Reshaping a nanobody against a Lokiarchaeota small heat shock protein

The starting design was a 120-residue nanobody modelled against an SHSP (small heat shock protein) domain-containing protein from Candidatus Lokiarchaeota. It sat with its third binding loop, CDR3, along a target strand, supported by the other loops and part of the framework. The structures and the effects of each change were predicted by computer, not measured.

Target sequence: MSTVEKEKEMVEKKEEVAESKKSEEEIKYRIRPTRYLNYDCIENKWEMEFHLPGVPKENVKFKILNDAYSLEAKRDQALYHSSEYLPFEIDTDSVKAEYNNGLLYVSGKIKDPMADAVEIKLN

Starting nanobody: QVQLQESGGGLVQAGGSLRLSCAASGSISDFIAGGWYRQAPGKQRELVAAIFSDGSTEYANSVKGRFTISRDNAANTVYLQMNSLKPEDTAVYYCNVIYLDDSGWGDPYWGQGTQVTVSS

This is the structural model for those sequences.
């Protein structure tokens, strides 16, 4: 490996780090997105939608846990943020998400509360 | 607290034009974004057009070239010029704006909705 190749590789790494730092340092607004949540504990289904105008699909980060979600979506200097616990547990294998033109639509099933139940033997 | 008054809807023939207005009043602070959404019966609400504090705009594919969003900063008013209207544009149109609140976060505000009906 030549000295020139080593120097080029180092410059590319420095530029990558600088871009990351610059992006994080440029958040000027934090926005509470409009959110709608509907769920049905009899039919065991839920749906949510979030309004994220101007956010490209690749900048939407949506994560789920058993009973919570985290949304971060970035447009330039604006960060949409929404994180909440839900009044039900999510069947994580059932989750579907679509994003079209600033609308994030997420749906799935409610986890069967007895799915991990253990029968207790009587003596 | 911010209140929105929408106007300019109504009945129009296919090929016609309408201009929607959304005037903000109350405790107005820094404008972050504004937009128009629409919802037809039995359908999901969709973003039609958005305008941001830097003046940039975005449009749904179905309205590109026909609709134009604009803003009058001094009047705190967002406009949607709708040309070449089609029956499939029939919906209730809702104005949405995002302003900075007292906590330093951006909060969305919604208008009451205005009906647009395009007859064939």
């Amino acid at each position: 490996m030549s000295t020139v190749e080593k120097e080029k590789e180092m410059v590319e790494k420095k530029e990558e780090v600088a871009e990351s730092k610059k992006s994080e340092e440029e958040i000027k607004y934090r926005i509470r997105p409009t959110r709608y949540l509907n769920y049905d504990c009899i039919e065991n289904k839920w749906e949510m939608e979030f309004h994220l105008p101007g956010v490209p699909k690749e900048n939407v980060k949506f994560k789920i846990l058993n009973d919570a979600y985290s949304l971060e979506a970035k447009r330039d200097q604006a960060l949409y943020h929404s994180s909440e616990y839900l009044p039900f547990e999510i069947d994580t294998d059932s989750v579907k998400a679509e994003y079209n033109n600033g609308l994030l639509y997420v749906s799935g099933k409610i986890k069967d509360p007895m799915a991990d139940a253990v029968e207790i033997k009587l003596n | 607290q911010v209140q929105l008054q929408e106007s300019g809807g109504g009945l129009v023939q296919a090929g016609g034009s309408l201009r929607l207005s959304c005037a903000a009043s109350g405790s107005i602070s820094d404008f972050i974004a504004g937009g128009w959404y629409r919802q037809a019966p039995g359908k999901q609400r969709e973003l039609v057009a958005a305008i941001f504090s830097d003046g940039s705009t975005e449009y749904a594919n179905s309205v590109k070239g026909r609709f134009t969003i604009s803003r009058d900063n001094a009047a705190n008013t967002v406009y949607l010029q709708m040309n070449s209207l089609k029956p499939e544009d029939t919906a209730v149109y809702y104005c949405n704006v995002i302003y900075l609140d007292d906590s330093g976060w951006g909060d969305p505000y919604w208008g009451q909705g205005t009906q647009v009906t395009v007859s064939s």

Numbering runs sequentially along each chain, without an antibody scheme. In CDR3, Gly106 paired its backbone with target Arg30 and Arg32, Trp105 lay across the same stretch, and Asp101 and Asp107 formed salt bridges to target Arg32. Ile32 of CDR1 met target Tyr29 and Ile31, while CDR2 faced target Pro53 and Arg75.

The first design made the change F52Y in CDR2, where phenylalanine rested against target Pro53, Gly54 and Arg75. F52Y appeared to impair predicted binding severely. The variant could not be placed with confidence, so no contacts explain the cost of the added hydroxyl. The starting design remained the current lead.

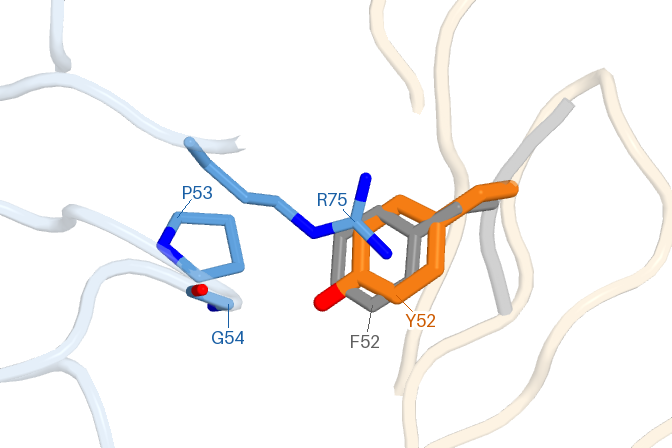
F52Y beside target Pro53, Gly54 and Arg75, with the old side chain gray, the new one orange and target residues blue. In every panel, a dashed line is a polar contact in that particular model; the text goes by what most predictions agree on, which may be fewer bonds.

Next, D101E and G106F altered an aspartate bridged to target Arg32 and the glycine paired with the target strand. This variant seemed, in prediction, to bind far less strongly than the current lead. Glu101 held no lasting contact, while Phe106 kept the backbone bonds and leaned on target Tyr29 and Ile31. Replacing glycine may have strained the loop, though neither change was tested alone.

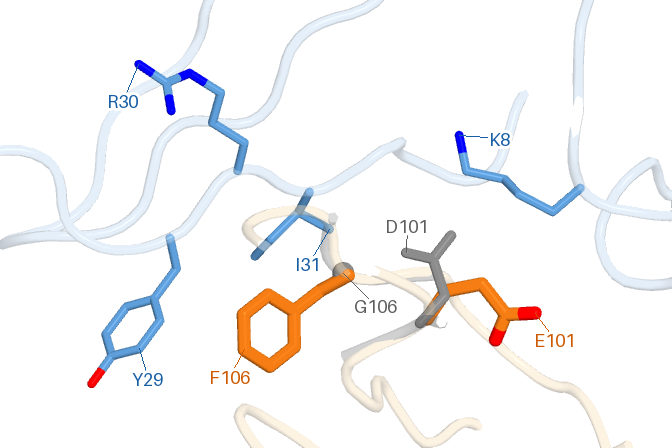
G106F and D101E with target Lys8, Tyr29, Arg30 and Ile31, the old binder overlaid on the new pose.

D101Q swapped that same bridging aspartate for a neutral amide. Predicted affinity improved, and this became the current lead. Gln101 made no stable contact, so the interface offers no clear explanation, but this salt bridge to target Arg32 was evidently dispensable.

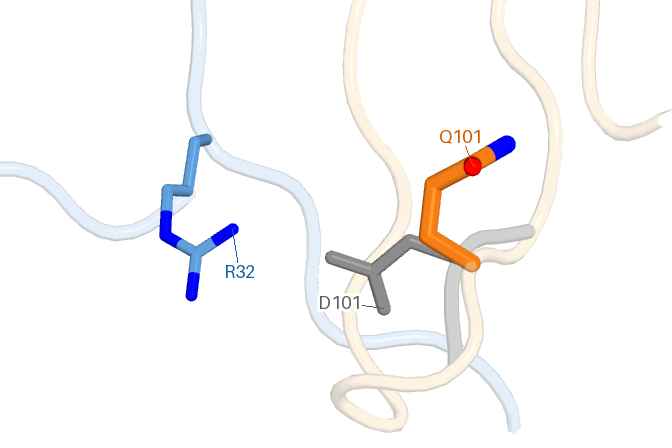
D101Q beside target Arg32.

S103R replaced a CDR3 serine that now only grazed target Arg32. The prediction placed it below the current lead. Arg103 found no steady partner, although binder Leu100 gained contact with target Tyr29 and binder Gly104 a backbone bond to target Arg30. A positive charge may be unwelcome beside this arginine-rich strand.

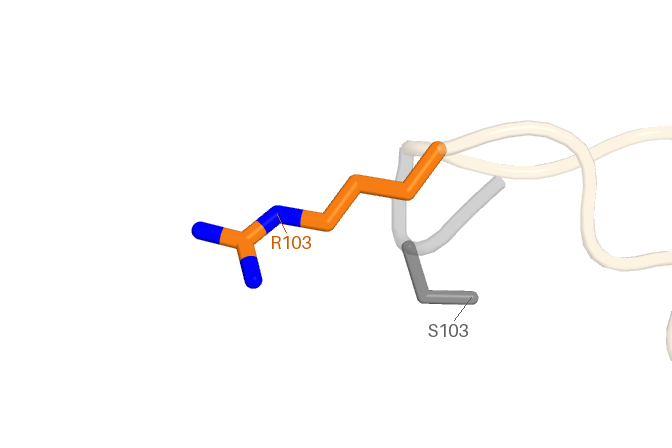
S103R with the old binder overlaid on the new pose and no target residue near enough to draw.

D30E and E58T changed a CDR1 aspartate with no regular contact and a CDR2 glutamate that brushed target Gly54 and Arg75. The variant was predicted to bind more tightly, and both changes joined the current lead. Glu30 lay against target Tyr29 and hydrogen-bonded to it, while Thr58 had no lasting contact. Glutamate's extra reach plausibly helped, but E58T may have contributed too.

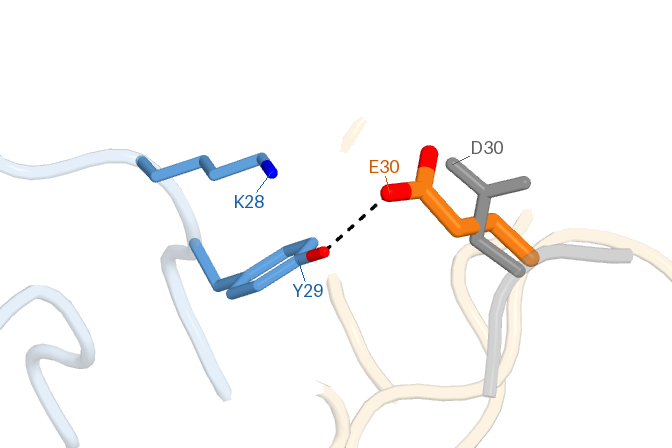
D30E beside target Lys28 and Tyr29.

G104S added a side chain to a CDR3 glycine in light contact with target Arg30. With this change, recognition of the target was expected to deteriorate. Ser104 made a backbone bond to that arginine, but binder Ile32 lost its packing on target Ile31, perhaps a poor trade.

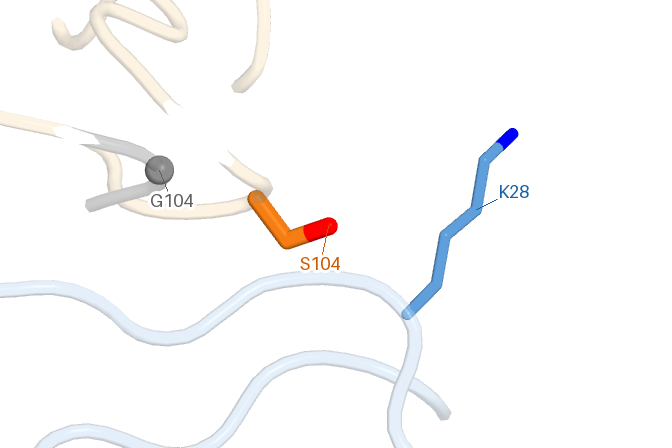
G104S near target Lys28.

F52Y was then tried on the current lead, where the phenylalanine touched target Pro53 and Arg75. It appeared to weaken modelled binding sharply. Tyr52 kept that packing and hydrogen-bonded to the backbone of target Pro53 and Gly54. The contacts do not explain the decline, though burying a hydroxyl can cost more than its bonds repay.

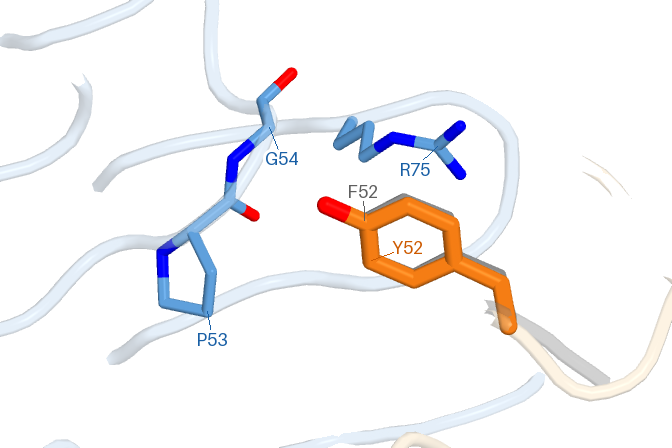
F52Y among target Pro53, Gly54 and Arg75.

I98D and P108D put acids at CDR3 positions that rested on target Ile31 and Thr34, respectively. Computed binding seemed far weaker than for the current lead, and no reliable arrangement of the complex emerged. Charged groups probably suit these packing positions poorly, and losing proline may also have loosened the loop.

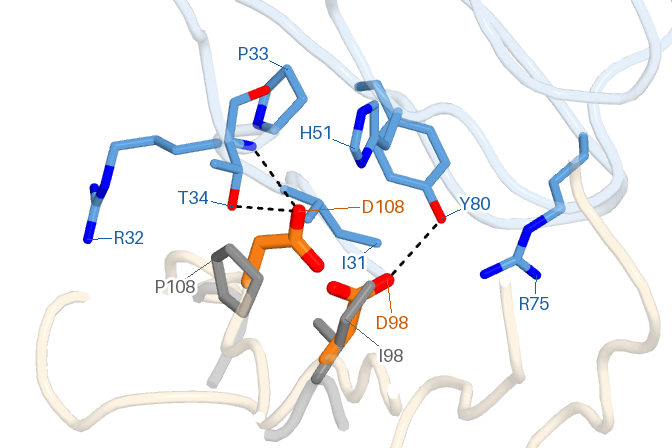
P108D and I98D with nearby target residues including Ile31, Thr34, His51 and Tyr80.

F52L and S103I replaced the ring against target Pro53 and Arg75 and the serine at the edge of target Arg32. Predicted affinity fell steeply from the current lead. The binder's position was too uncertain to read contacts from, so loss of the aromatic ring is only a candidate explanation.

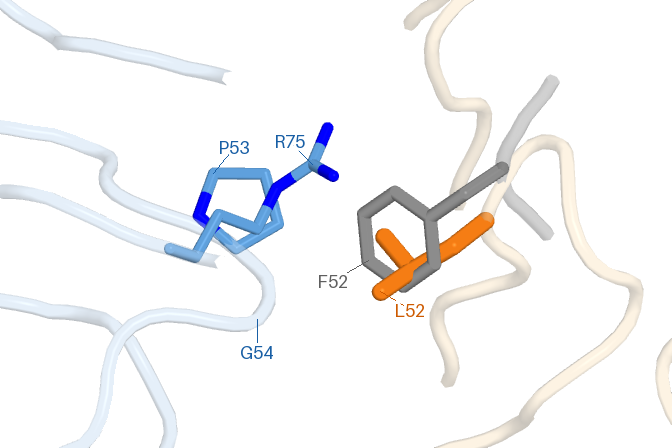
F52L beside target Pro53, Gly54 and Arg75.

A50Y and S53Y enlarged two CDR2 residues that scarcely reached target Pro53 and Tyr29, respectively. The pair ranked above the current lead in prediction and was carried forward. Tyr50 settled on target Pro53, which binder Phe52 no longer covered, and Tyr53 met target Tyr29 while hydrogen-bonding to the backbone of target Gln77. The rings probably filled space that the small residues had left open.

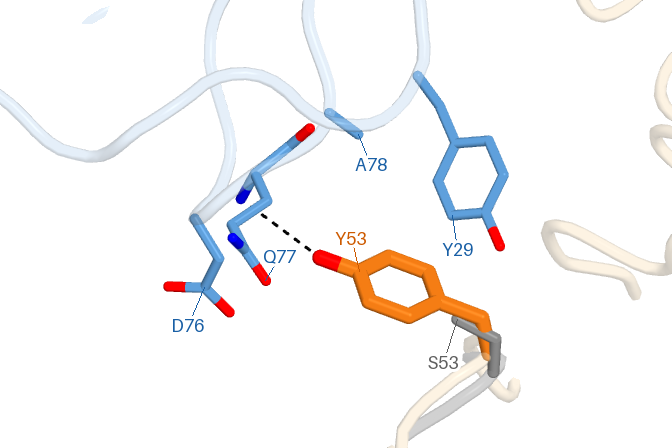
S53Y with target Tyr29, Asp76, Gln77 and Ala78.

T57S and I98L changed a CDR2 threonine skimming target Arg75 and the isoleucine on target Ile31. The variant was predicted to bind about as tightly as the current lead, and was not kept. Ser57 stayed marginal, and Leu98 touched target Ile31 and Tyr80. Both swaps presumably preserved the chemistry that mattered.

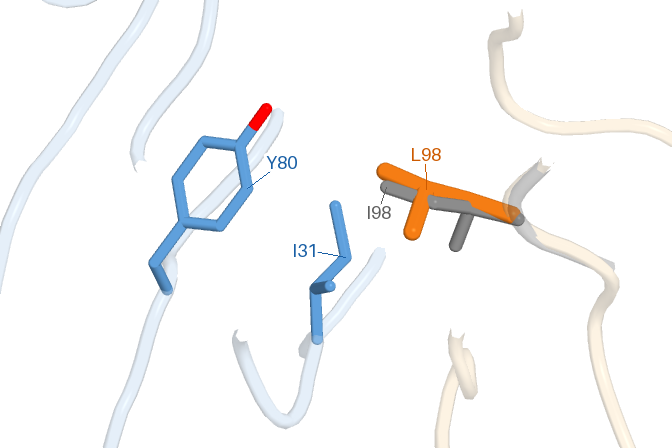
I98L beside target Ile31 and Tyr80.

Y53N and S56D replaced the tyrosine spanning target Tyr29 and Gln77 and a CDR2 serine hydrogen-bonded to target Arg75. Recognition was expected to continue essentially unaltered, and the current lead stood. Asn53 hydrogen-bonded to target Tyr29, and binder Asp56 and Asp54 formed salt bridges with target Arg75. These gains, with added packing on target Pro53 and Asn101, may have offset the missing ring and binder Ile32's lost contact with target Ile31.

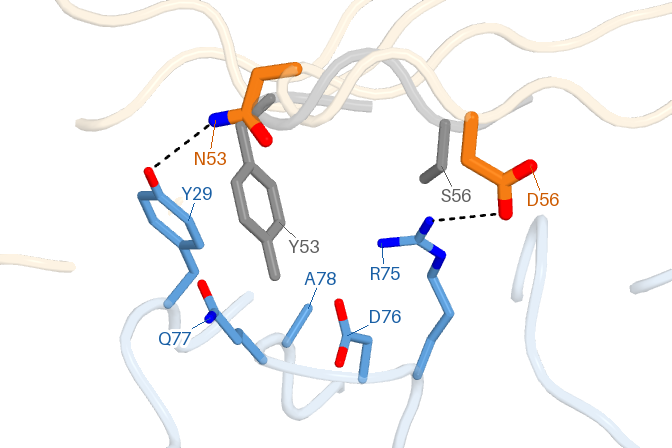
Y53N and S56D with target Tyr29, Arg75, Asp76, Gln77 and Ala78.

I32Q and G104W changed the CDR1 isoleucine on target Tyr29 and Ile31 and the glycine near target Arg30. Together they appeared to damage predicted binding badly. Trp104 made a backbone bond to target Arg30, but Gln32 only brushed the target. Binder Glu30 let go of target Tyr29, and framework contacts shifted. Lost hydrophobic packing, added bulk or both may have unseated the nanobody.

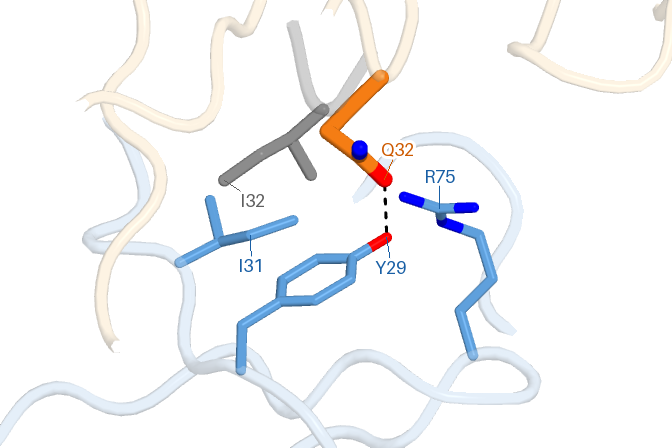
I32Q beside target Tyr29, Ile31 and Arg75.

Y53S and I98D replaced the tyrosine touching target Tyr29 and Gln77 and the isoleucine on target Ile31. The modelled variant seemed to bind much less strongly than the current lead. Ser53 hardly reached target Tyr29, while Asp98 remained against target Ile31. Pressing a carboxylate onto a hydrophobic side chain is likely costly, and the smaller residue at 53 may have added to the loss.

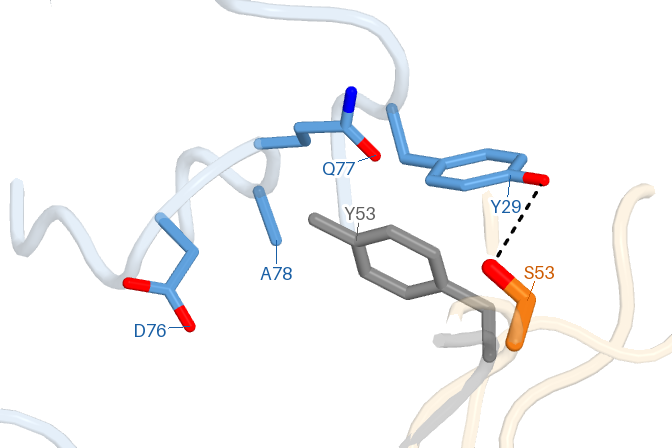
Y53S with target Tyr29, Asp76, Gln77 and Ala78.

F52P and N96D altered the phenylalanine, now against target Gly54 and Arg75, and a CDR3 asparagine just touching target Thr34. Predicted affinity declined from the current lead. Asp96 hydrogen-bonded to target Thr34 and His51, but Pro52 only grazed target Arg75. Framework contacts rearranged, with Leu47 and Trp110 losing hydrogen bonds to target Asn101 and Thr34, respectively. Those losses may have outweighed the new bonds.

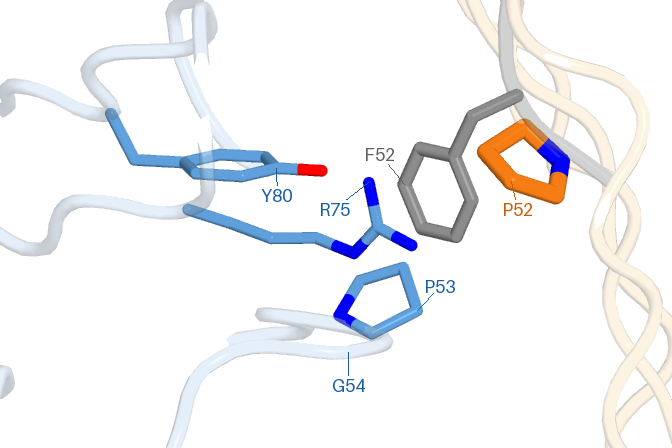
F52P with target Pro53, Gly54, Arg75 and Tyr80.

Y50N exchanged the ring on target Pro53 for a small amide. The prediction put it far below the current lead, with no trustworthy placement of the binder. A polar side chain probably makes a poor partner for proline's nonpolar ring.

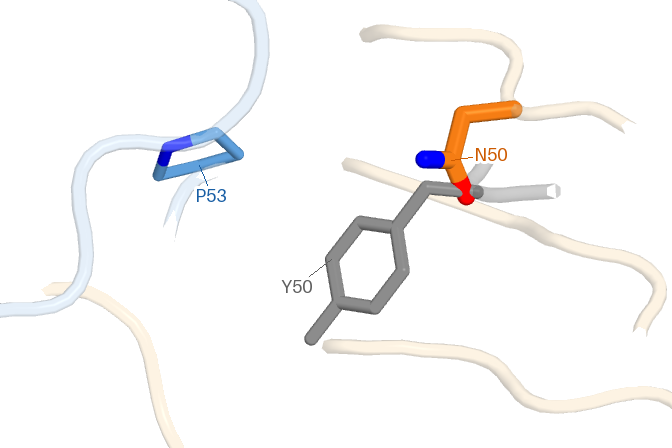
Y50N beside target Pro53.

F52I and G106Y replaced the ring on target Gly54 and Arg75 and the strand-pairing glycine. The variant was predicted to bind far less tightly than the current lead. Ile52 touched only target Arg75, while Tyr106 kept the backbone bonds and lay along target Tyr29, Arg30 and Ile31. Binder Tyr53 gained hydrogen bonds, but binder Glu30 and Leu47 came away from target Tyr29 and Pro53. The new packing may have displaced more useful contacts.

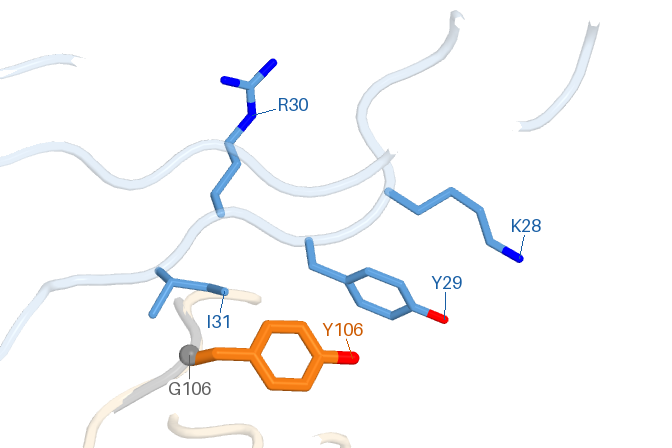
G106Y with target Lys28, Tyr29, Arg30 and Ile31.

Y50V and Y53H changed the tyrosine on target Pro53 and the one spanning target Tyr29 and Gln77. Recognition was expected to worsen relative to the current lead. Val50 and His53 retained their packing partners, but the bond to target Gln77 disappeared. That loss, or the smaller side chains, could account for the decline.

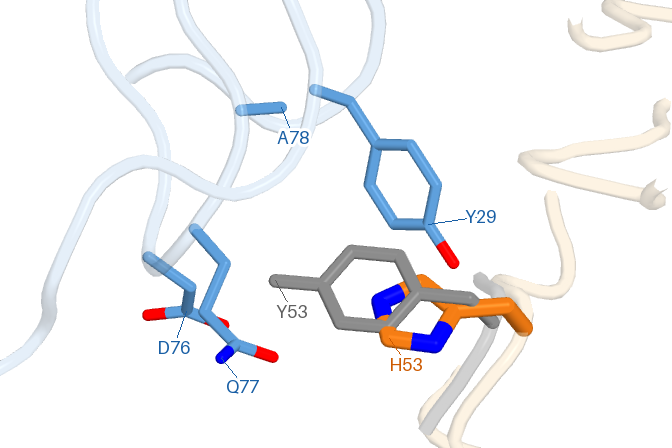
Y53H with target Tyr29, Asp76, Gln77 and Ala78.

The best design overall carried D30E, A50Y, S53Y, E58T and D101Q. Its predicted binding was far better than the starting design's, and its interface was modelled with confidence.

Final nanobody: QVQLQESGGGLVQAGGSLRLSCAASGSISEFIAGGWYRQAPGKQRELVAYIFYDGSTTYANSVKGRFTISRDNAANTVYLQMNSLKPEDTAVYYCNVIYLQDSGWGDPYWGQGTQVTVSS

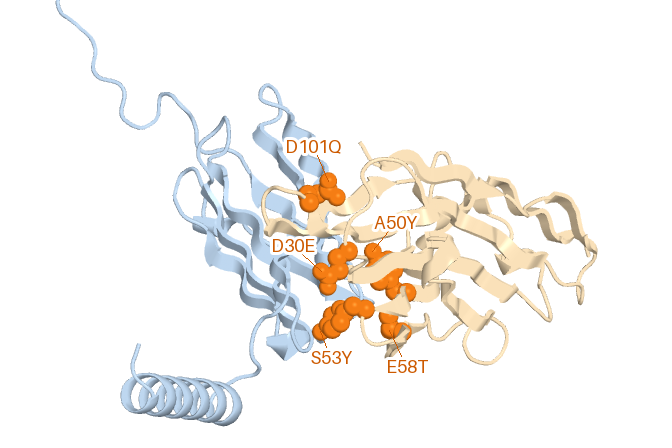
The final complex, with the target pale blue, the binder pale orange and side chains that differ from the start as orange spheres.

For this target, the predictions favor a CDR3 that pairs with the strand at target Arg30 and Arg32 through Gly106, flanked by Trp105 and an acidic Asp107, with neutral glutamine at 101. They favor hydrophobic residues at binder positions 32 and 98 to cover target Ile31, and leucine seemed as acceptable as isoleucine at 98. Framework Tyr37, Leu47 and Trp110 extend the interface over target His51, Pro53 and Thr34.

In CDR2, they favor tyrosine at 50 against target Pro53 and phenylalanine at 52 against target Arg75. Binder Glu30 and Tyr53 engage target Tyr29, though each arrived with another change, and Asn53 combined with Asp56 did about as well. The predictions argue against tyrosine at binder position 52, asparagine at 50, arginine at 103 and serine at 104. Other replacements of Phe52, aspartate at 98, glutamine at 32 and aromatic rings at 104 or 106 also look best avoided, though these were tried only alongside other changes.